# Reading the interface between a minibinder and a fish lipocalin

The starting design is a helical minibinder of 91 residues, set against a lipocalin/cytosolic fatty-acid binding domain-containing protein from Neopterygii.

Target sequence: MRLFEATVTVLTLMTACVHADVQPQKDFDLQRFSGKWYRVGIAYDSPAFVQYRNKIRISMGVLTPLDNGNANMSMWSQKSNGCLSDVYIYEKTAVPGLFTYFSARHNRVKDITVVETDYTEYALVLKHKKMNREFTQVALYGRSQTVKPTILEKFREFALNHGFPKESILTPQLLDCCPSGQ

Starting binder sequence: MDKELLRLLKKLVKAFVKVVKAGKIDDENSKEYKEAMAVIKELYEYLKDSMDLDEAQEVVEEITDEGLKNGLTDEQILVLAKMFLKVVYNA

Here is the predicted structure of the unmutated complex.
């Protein structure tokens, strides 16, 4: 009885605390968020990627709002001998700036929170596993492939404050595959 | 769930369990290690046209989940994830 009651109480509090710790950009405006974004910073809590940090390149995305309030995130990434492209469908939620992404291939749901953006220079975006918040990713997006050093420091501090080890916080090398800004 | 992806993930973790049981995690020239690497290459070939950073992260998460189901430790799963990413970033 006591263990069961304590377990339920802990799970309820943990769920509430996790959602309360990260909130979307106040008054998030999807139309202002649209268009081209470069993922110029990324933190991911798997140490397996750290040794390949010099092989990870900036990805380019184009966010296209849809009439129903969803958005397509079309991403271009450099591979060893070309560019890959893919489309990620961000499904709206009742909370502006909070989206979900469902991968049918992997049968996984991720929550995507636009935590902070000025719309014209940068965005901080948090991606986490909806059923298990222990797998998280913080991304810094820029409207160009470089951002001000103060914005880089904001990203690093945000990732550190959310438990990402310093060695897992990456600022990838520039994108050199096509399309170049189209 | 993509059924072929699931088959390859299970095949990979089974092959890696043989590496662990044989004590060959550090022996890249062993038969068991080479067999695990061959399965990783199959998995990469299956996913290569969609293997961006986000796809690689999803696969590492799935390797982790399947490894845990098969009794692998966090340290052993990290070795397997590094073997996979070696193929991804050196292909």
């Amino acid at each position: 009885m006591r263990l069961f009651e304590a377990t339920v109480t802990v799970l309820t509090l943990m769920t509430a605390c996790v959602h309360a710790d990260v909130q979307p950009q106040k008054d998030f405006d999807l139309q202002r968020f649209s268009g081209k974004w470069y993922r110029v910073g990324i933190a991911y809590d798997s140490p397996a990627f750290v040794q390949y940090r010099n092989k990870i390149r900036i990805s380019m995305g184009v966010l296209t709002p849809l009439d129903n309030g969803n958005a397509n995130m079309s991403m271009w990434s450099q591979k060893s001998n070309g560019c890959l492209s893919d489309v990620y469908i961000y499904e709206k939620t009742a909370v502006p700036g909070l989206f979900t992404y469902f991968s049918a291939r992997h049968n996984r749901v991720k929550d995507i929170t636009v935590v902070e953006t000025d719309y014209t220079e940068y965005a901080l975006v948090l991606k986490h596993k909806k059923m298990n918040r222990e797998f998280t990713q913080v991304a810094l997006y820029g409207r160009s492939q470089t951002v001000k050093p103060t914005i880089l420091e904001k990203f690093r501090e945000f990732a550190l404050n959310h438990g990402f080890p310093k060695e897992s916080i990456l600022t990838p090398q520039l994108l050199d595959c096509c399309p170049s800004g189209q | 769930m993509d059924k072929e992806l699931l088959r390859l993930l299970k095949k990979l973790v089974k092959a890696f369990v043989k590496v662990v049981k044989a004590g060959k995690i550090d022996d890249e020239n062993s038969k068991e290690y080479k067999e695990a690497m061959a399965v990783i290459k199959e998995l990469y070939e299956y996913l290569k046209d969609s293997m961006d950073l986000d796809e690689a992260q999803e696969v590492v998460e799935e390797i982790t989940d399947e490894g845990l189901k098969n009794g692998l430790t966090d340290e052993q799963i990290l070795v397997l994830a590094k073997m996979f990413l070696k193929v991804v970033y050196n292909a």

The binder's third helix supplies much of the interface. Its L53, A56, Q57 and V60 gather around the target's F49, while its acidic side chains reach toward the target's R39, R105, R108, K110 and K127. The fourth helix lies along the target from P47 to I56, and the binder's N-terminus meets the target loop bearing R105 and H106.

Every structure and binding effect here is a prediction model's presumably reasonable guess, not a measurement. Each mutant is built on and compared with the current lead, the best design up to that point.

1. The first replacement is D to P at position 49, in the loop before the third helix, where the aspartate only grazes the target's L84. With proline, the predicted association with the target improves. P49 itself makes little contact, but its neighbors engage: K48 rests on the target's S80, and S50 and D52 hydrogen-bond to the target's K79 and S77. Proline restricts the backbone and may hold the loop in a useful shape. This mutant becomes the current lead.

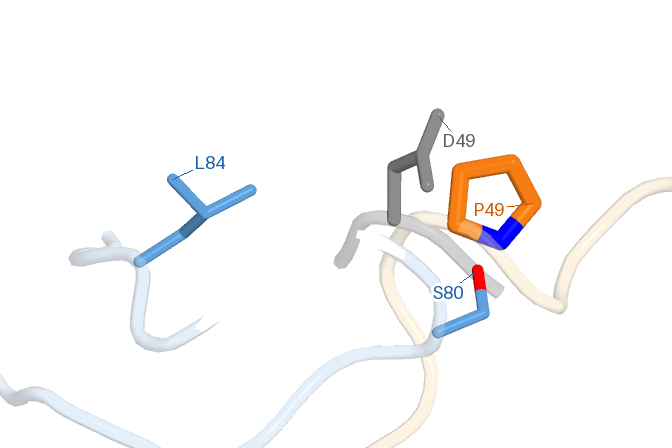
D to P at binder position 49 near target S80 and L84, with the old side chain gray, the new one orange and target residues blue. Throughout, dashed lines are the polar contacts of just the one model drawn; some don't hold up in repeat predictions, and the text doesn't count them.

2. E to M at position 61 removes a third-helix glutamate that hydrogen-bonds to the target's Y44, pairs with its K110 and leans on its F135. Carrying methionine, the binder is expected to bind about as well as the current lead, which stays. M61 lies against the target's K129 and F135, so nonpolar contact may make up for the lost polar bonds.

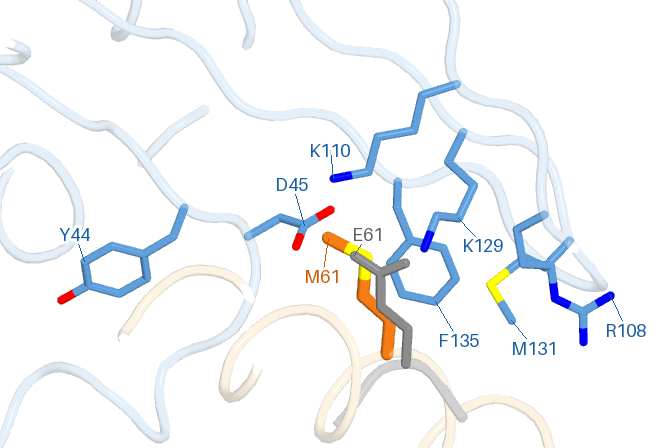
E to M at position 61, with target Y44, K110, K129 and F135.

3. M to Y at position 1 changes a residue that touches the target's H106 and N107 and shares a backbone hydrogen bond with its A104. Predicted affinity holds, and the current lead stays. Tyrosine keeps the N107 contact and the backbone bond, which suggests that the side chain matters little here.

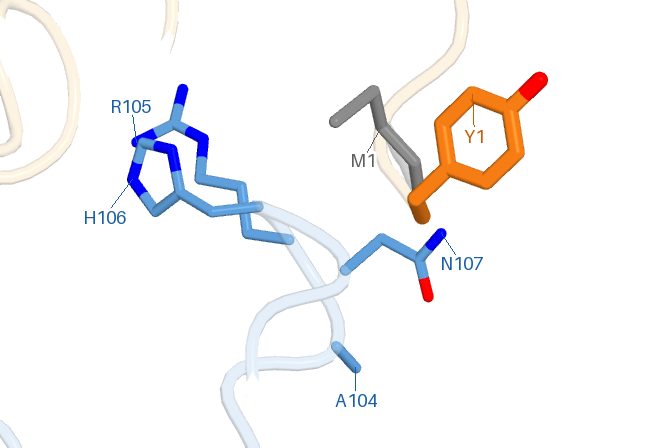
M to Y at position 1, with target A104, R105, H106 and N107.

4. E to F at position 55 replaces a third-helix glutamate that forms a salt bridge with the target's R105 and a hydrogen bond with its H106. In modelled binding, this mutant is severely impaired. The ring touches both residues but can make neither bond, and the binder's M1 loses its hold on the same loop. Contact alone seems a poor substitute for charge pairing here.

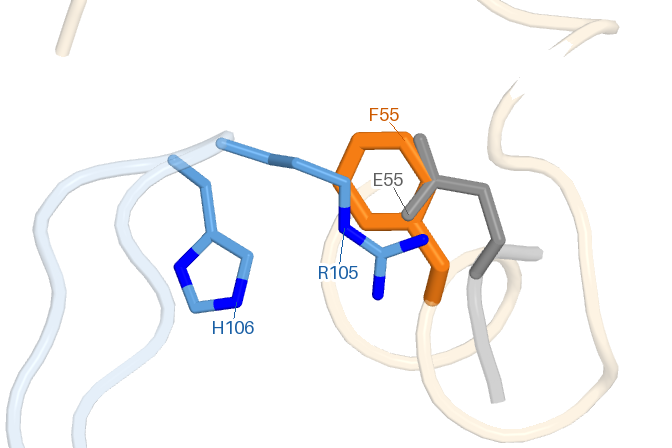
E to F at position 55, with target R105 and H106.

5. Two replacements come together, E to D at position 61 and E to I at position 62. E61 contacts the target's Y44, K110 and F135, and E62 hydrogen-bonds to its H106. With both, the computed association seems to hold, and neither is kept. D61 retains the K110 salt bridge but sits near the target's like-charged D45, while I62 rests on the target's H106 and R108. Each change may be harmless, or one may offset the other.

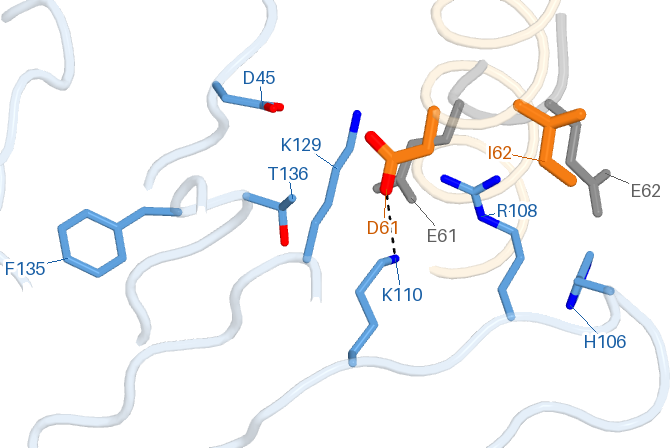
E to D at position 61 and E to I at position 62, with target D45, H106, R108 and K110.

6. D to S at position 52 alters a loop residue that bonds to the target's S77 and K79 but lies near its acidic D86. Carrying serine, the design is predicted to bind much like the current lead, which stays. S52 only brushes the target. Giving up attraction and repulsion together may leave the balance even.

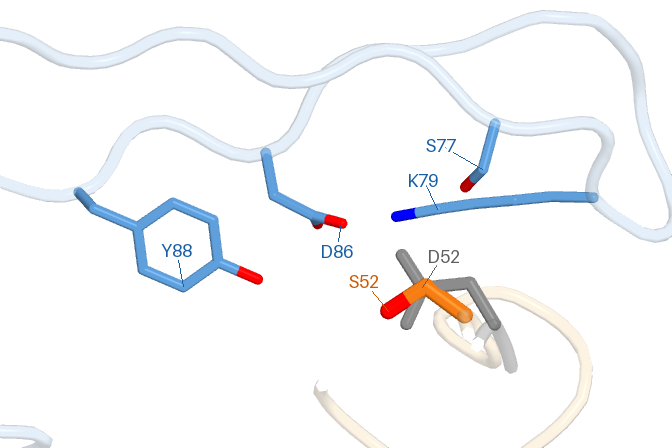
D to S at position 52, with target S77, K79, D86 and Y88.

7. This mutant pairs L to I at position 5 with E to N at position 58. L5, in the first helix, skims the target's R105 and H106, while E58 touches H106 and forms salt bridges with the target's R108 and K110. As a result of the pair, predicted affinity increases. I5 settles against R105, and N58 keeps the H106 contact and hydrogen-bonds to K110. The binder's E61 switches its salt bridge from K110 to the target's K129 and nestles against the target's Y44. That rearrangement may explain the gain, though neither replacement can be credited alone. Both join P49 in the current lead.

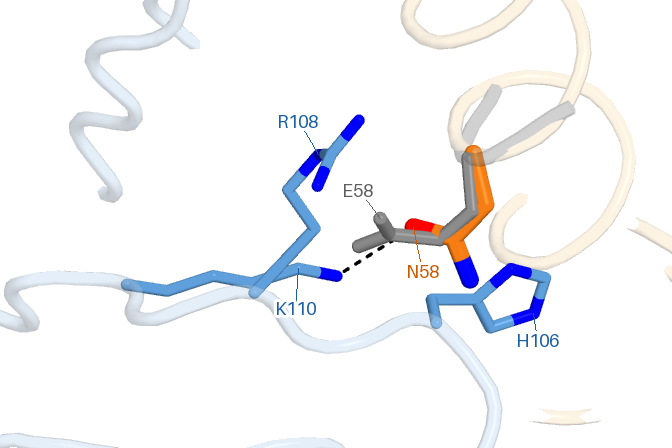
E to N at position 58, with target H106, R108 and K110.

8. P to Y at position 49 comes with K to Q at position 69, in the third helix. P49 lightly touches the target's K79 and S80, as K69 does its N132. Predicted binding is impaired. Y49 leans on the target's N81, Q69 has no steady partner, and the binder's S50 and D52 lose their bonds to K79. Losing the proline's constraint is a plausible cause, but position 69 may contribute.

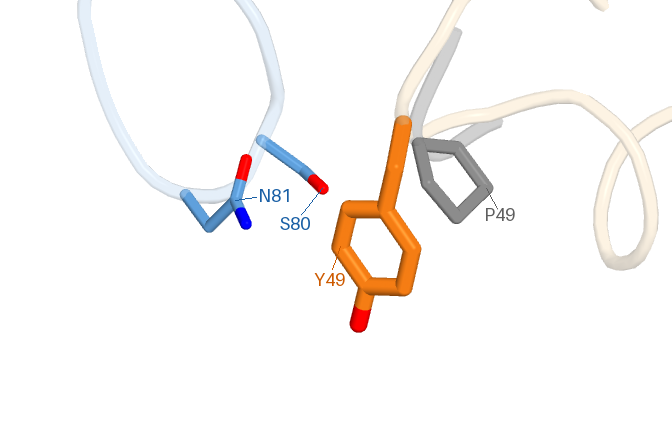
P to Y at position 49, with target S80 and N81.

9. M to F at position 51 changes a loop residue that scarcely reaches the target's Q78 and K79. With phenylalanine, the modelled association deteriorates. F51 makes a backbone hydrogen bond to K79, but the binder's D52 loses its salt bridge there, and Q57 and E61 lose contacts with the target's F49 and Y44. The rigid ring may shift the loop and the helix that follows.

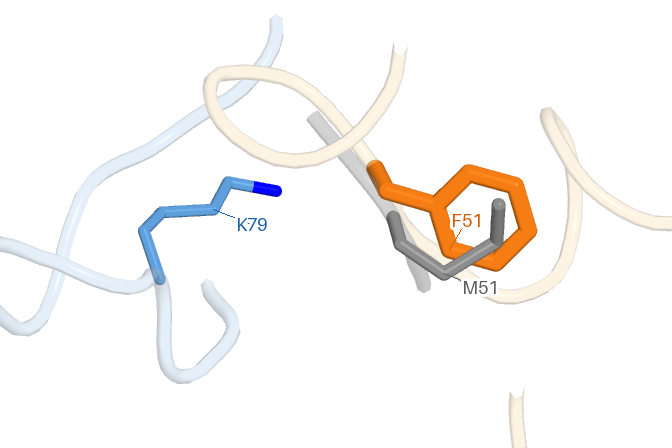
M to F at position 51, with target K79.

10. P to W at position 49 replaces only the proline, which sits at the edge of the target's K79 and S80. Carrying tryptophan, the design is predicted to bind more weakly than the current lead. W49 lies against the target's S80 and N81, yet the binder's D52 and N58 lose their bonds to the target's K79 and K110. Loop shape appears to matter more here than added surface.

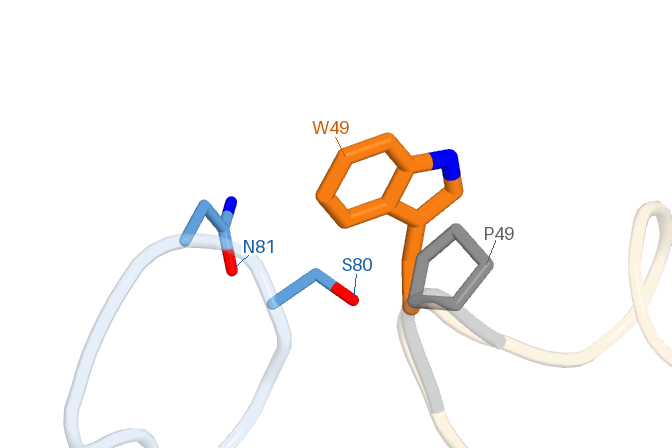
P to W at position 49, with target S80 and N81.

11. E to R at position 55 is combined with D to N at position 65. E55 bonds to the target's R105 and H106, while D65, farther along the third helix, touches the target's M131 and hydrogen-bonds to its N132. Computed affinity falls sharply. R55 finds the target's D86 but puts positive charge beside R105, and N65 merely grazes the target's R108. The charge reversal is the likelier cause, given mutant 4, although the two effects are not separated.

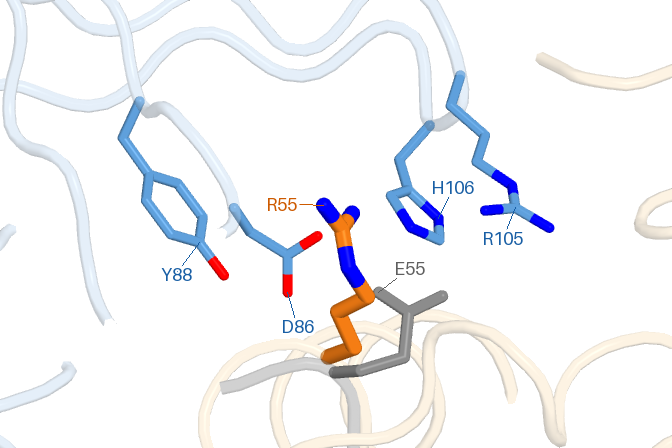
E to R at position 55, with target D86, Y88, R105 and H106.

12. Q to Y at position 57 comes with K to S at position 82. Q57 sits against the target's Y44 and F49 and hydrogen-bonds to its Q137, and K82, in the fourth helix, rests on the target's A48. This mutant's predicted binding is impaired. Y57 keeps the same neighbors without the hydrogen bond, S82 hardly reaches the target, and the binder's E61 comes away from Y44. Crowding at 57, lost contact at 82, or both could be responsible.

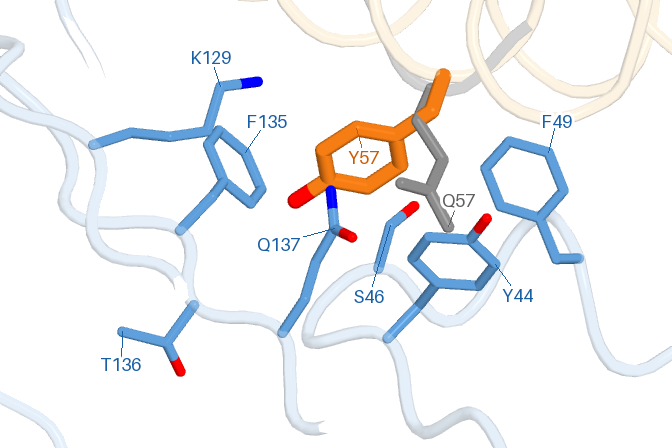
Q to Y at position 57, with target Y44, F49 and Q137.

13. D to E at position 74 lengthens a fourth-helix side chain that forms a salt bridge with the target's R133. With glutamate, the predicted association deteriorates. E74 has the same charge but no steady contact, and the binder's distant S50 and D52 lose their bonds to the target's K79. The R133 pairing seems to depend on side-chain length.

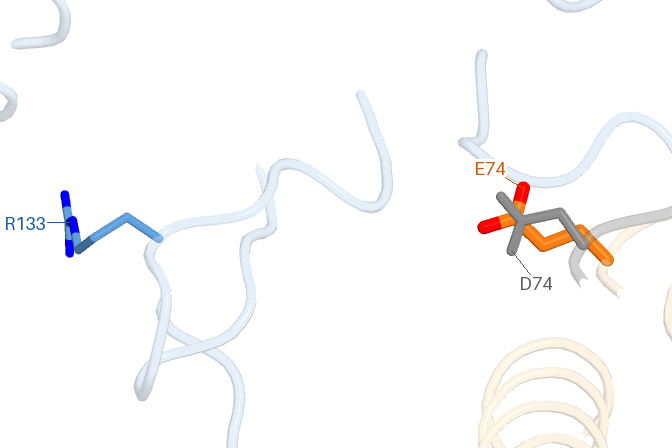
D to E at position 74, with target R133.

14. L to F at position 53 enlarges a side chain tucked against the target's F49 and I56. Carrying phenylalanine, the binder is expected to be about level with the current lead, which stays. F53 keeps both contacts and adds the target's I42, while the binder's N58 loses its hydrogen bond to the target's K110. This hydrophobic patch apparently has room for a ring without rewarding it.

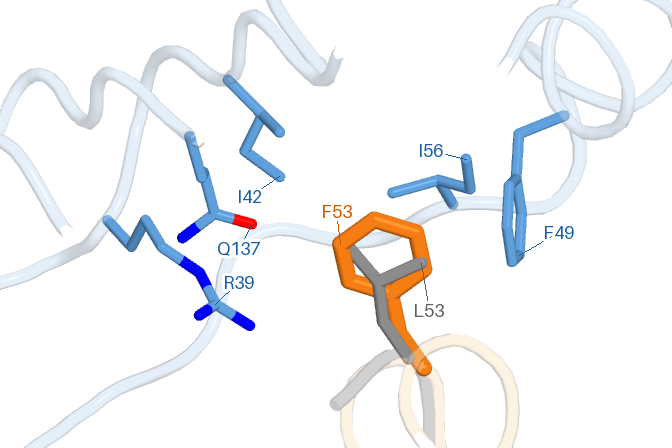
L to F at position 53, with target I42, F49 and I56.

15. E to Y at position 61 replaces a glutamate that now hydrogen-bonds to the target's Y44, pairs with its K129 and touches its F135. Predicted affinity drops steeply. Y61 hydrogen-bonds to the target's D45 and still touches K129, but the salt bridge is gone, and the binder's T64 and D65 lift off the target's F135 and M131. The bulky, neutral ring probably unseats this part of the helix.

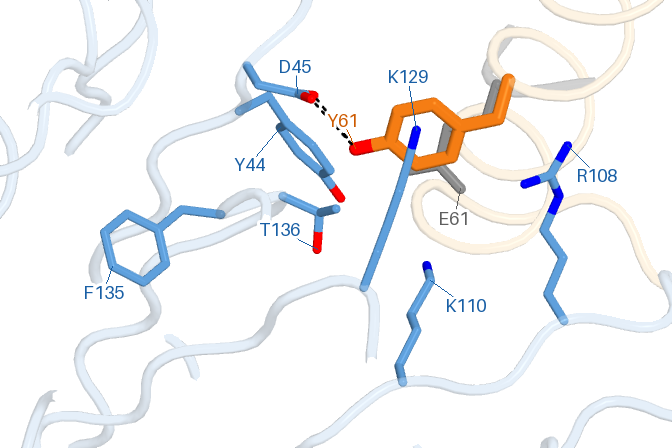
E to Y at position 61, with target Y44, D45, K129 and F135.

16. E to D at position 61 shortens the same partner of the target's Y44, K129 and F135. Modelled binding is greatly impaired. D61 loses those contacts and sits near the target's acidic D45. Aspartate is tolerated in mutant 5, but there it pairs with the target's K110, and binder positions 5, 58 and 62 differ. In the current lead, glutamate's extra reach appears to be needed.

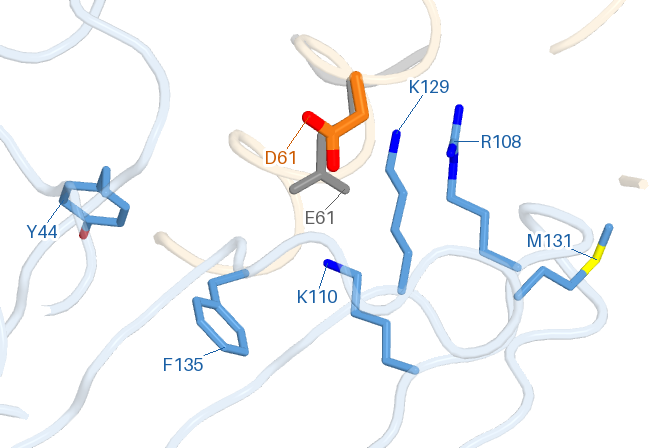
E to D at position 61, with target Y44, K110, K129 and F135.

17. L to K at position 53 is paired with E to I at position 61. L53 contacts the target's F49 and I56, and E61 its Y44, K129 and F135. With both replacements, the predicted association deteriorates badly. The binder cannot be placed reliably, so there are no new contacts to interpret. A charge facing a hydrophobic patch and the loss of glutamate's polar bonds are both plausible causes.

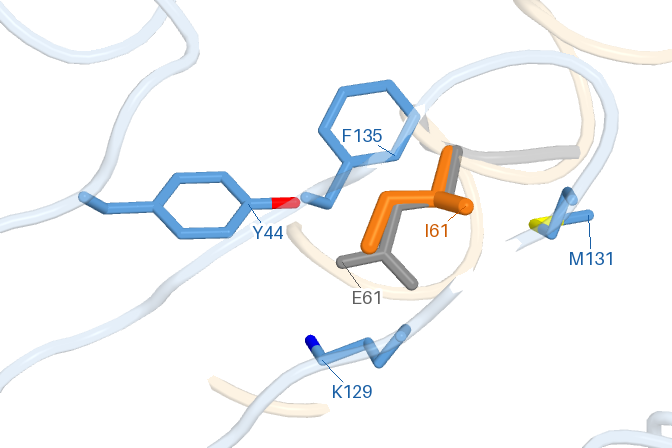
E to I at position 61, laid onto the current lead's pose, with target Y44, K129, M131 and F135.

18. D to I at position 65 removes an aspartate that touches the target's M131 and hydrogen-bonds to its N132. Carrying isoleucine, the design is predicted to bind about as well as the current lead, which stays. I65 lies against the target's M131 and F135, so hydrophobic contact may compensate for the missing hydrogen bonds.

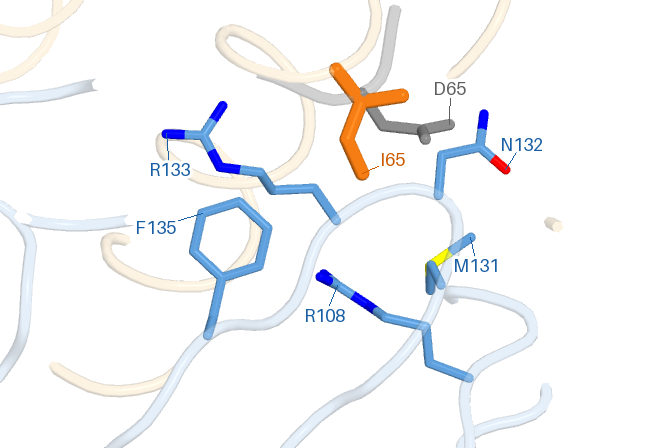
D to I at position 65, with target M131, N132 and F135.

The best design overall is mutant 7, which carries L to I at position 5, D to P at position 49 and E to N at position 58. It is predicted to bind far better than the starting design, and its interface is modelled with confidence.

Final binder sequence: MDKEILRLLKKLVKAFVKVVKAGKIDDENSKEYKEAMAVIKELYEYLKPSMDLDEAQNVVEEITDEGLKNGLTDEQILVLAKMFLKVVYNA

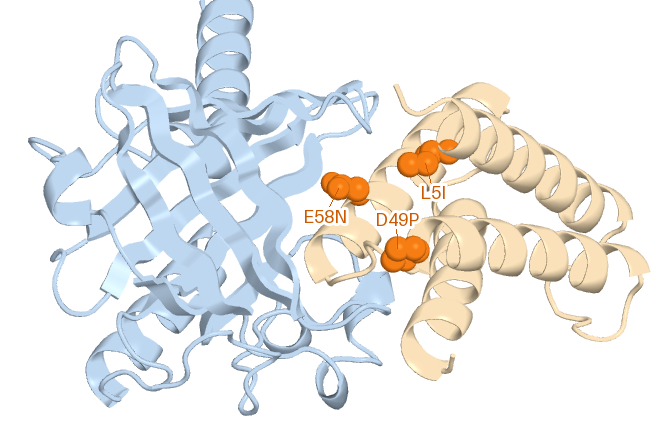
The final complex, with the target pale blue, the binder pale orange and the side chains that differ from the start as orange spheres.

For this target, the predictions favor a hydrophobic center ringed by well-placed acids. The binder's L53, A56, V60 and L85 surround the target's F49, with leucine or phenylalanine serving at 53, and the binder's Q57 adds a hydrogen bond alongside. Around that center, they favor glutamate at 55 for the target's R105 and H106, glutamate at 61 for its Y44 and K129, and aspartate at 74 for its R133. They also favor proline at binder position 49, probably for loop shape, and isoleucine at 5 together with asparagine at 58. Binder positions 1, 52 and 65 each tolerate the single replacement tried.

The predictions argue against aromatic rings at binder positions 49, 51, 55 and 61 and, less certainly because the evidence comes from double mutants, against positive charge at 53 or 55. Matching charge is not always enough: in the best design, swapping glutamate and aspartate at either 61 or 74 lowers predicted affinity, so these acids seem to need the proper reach as well.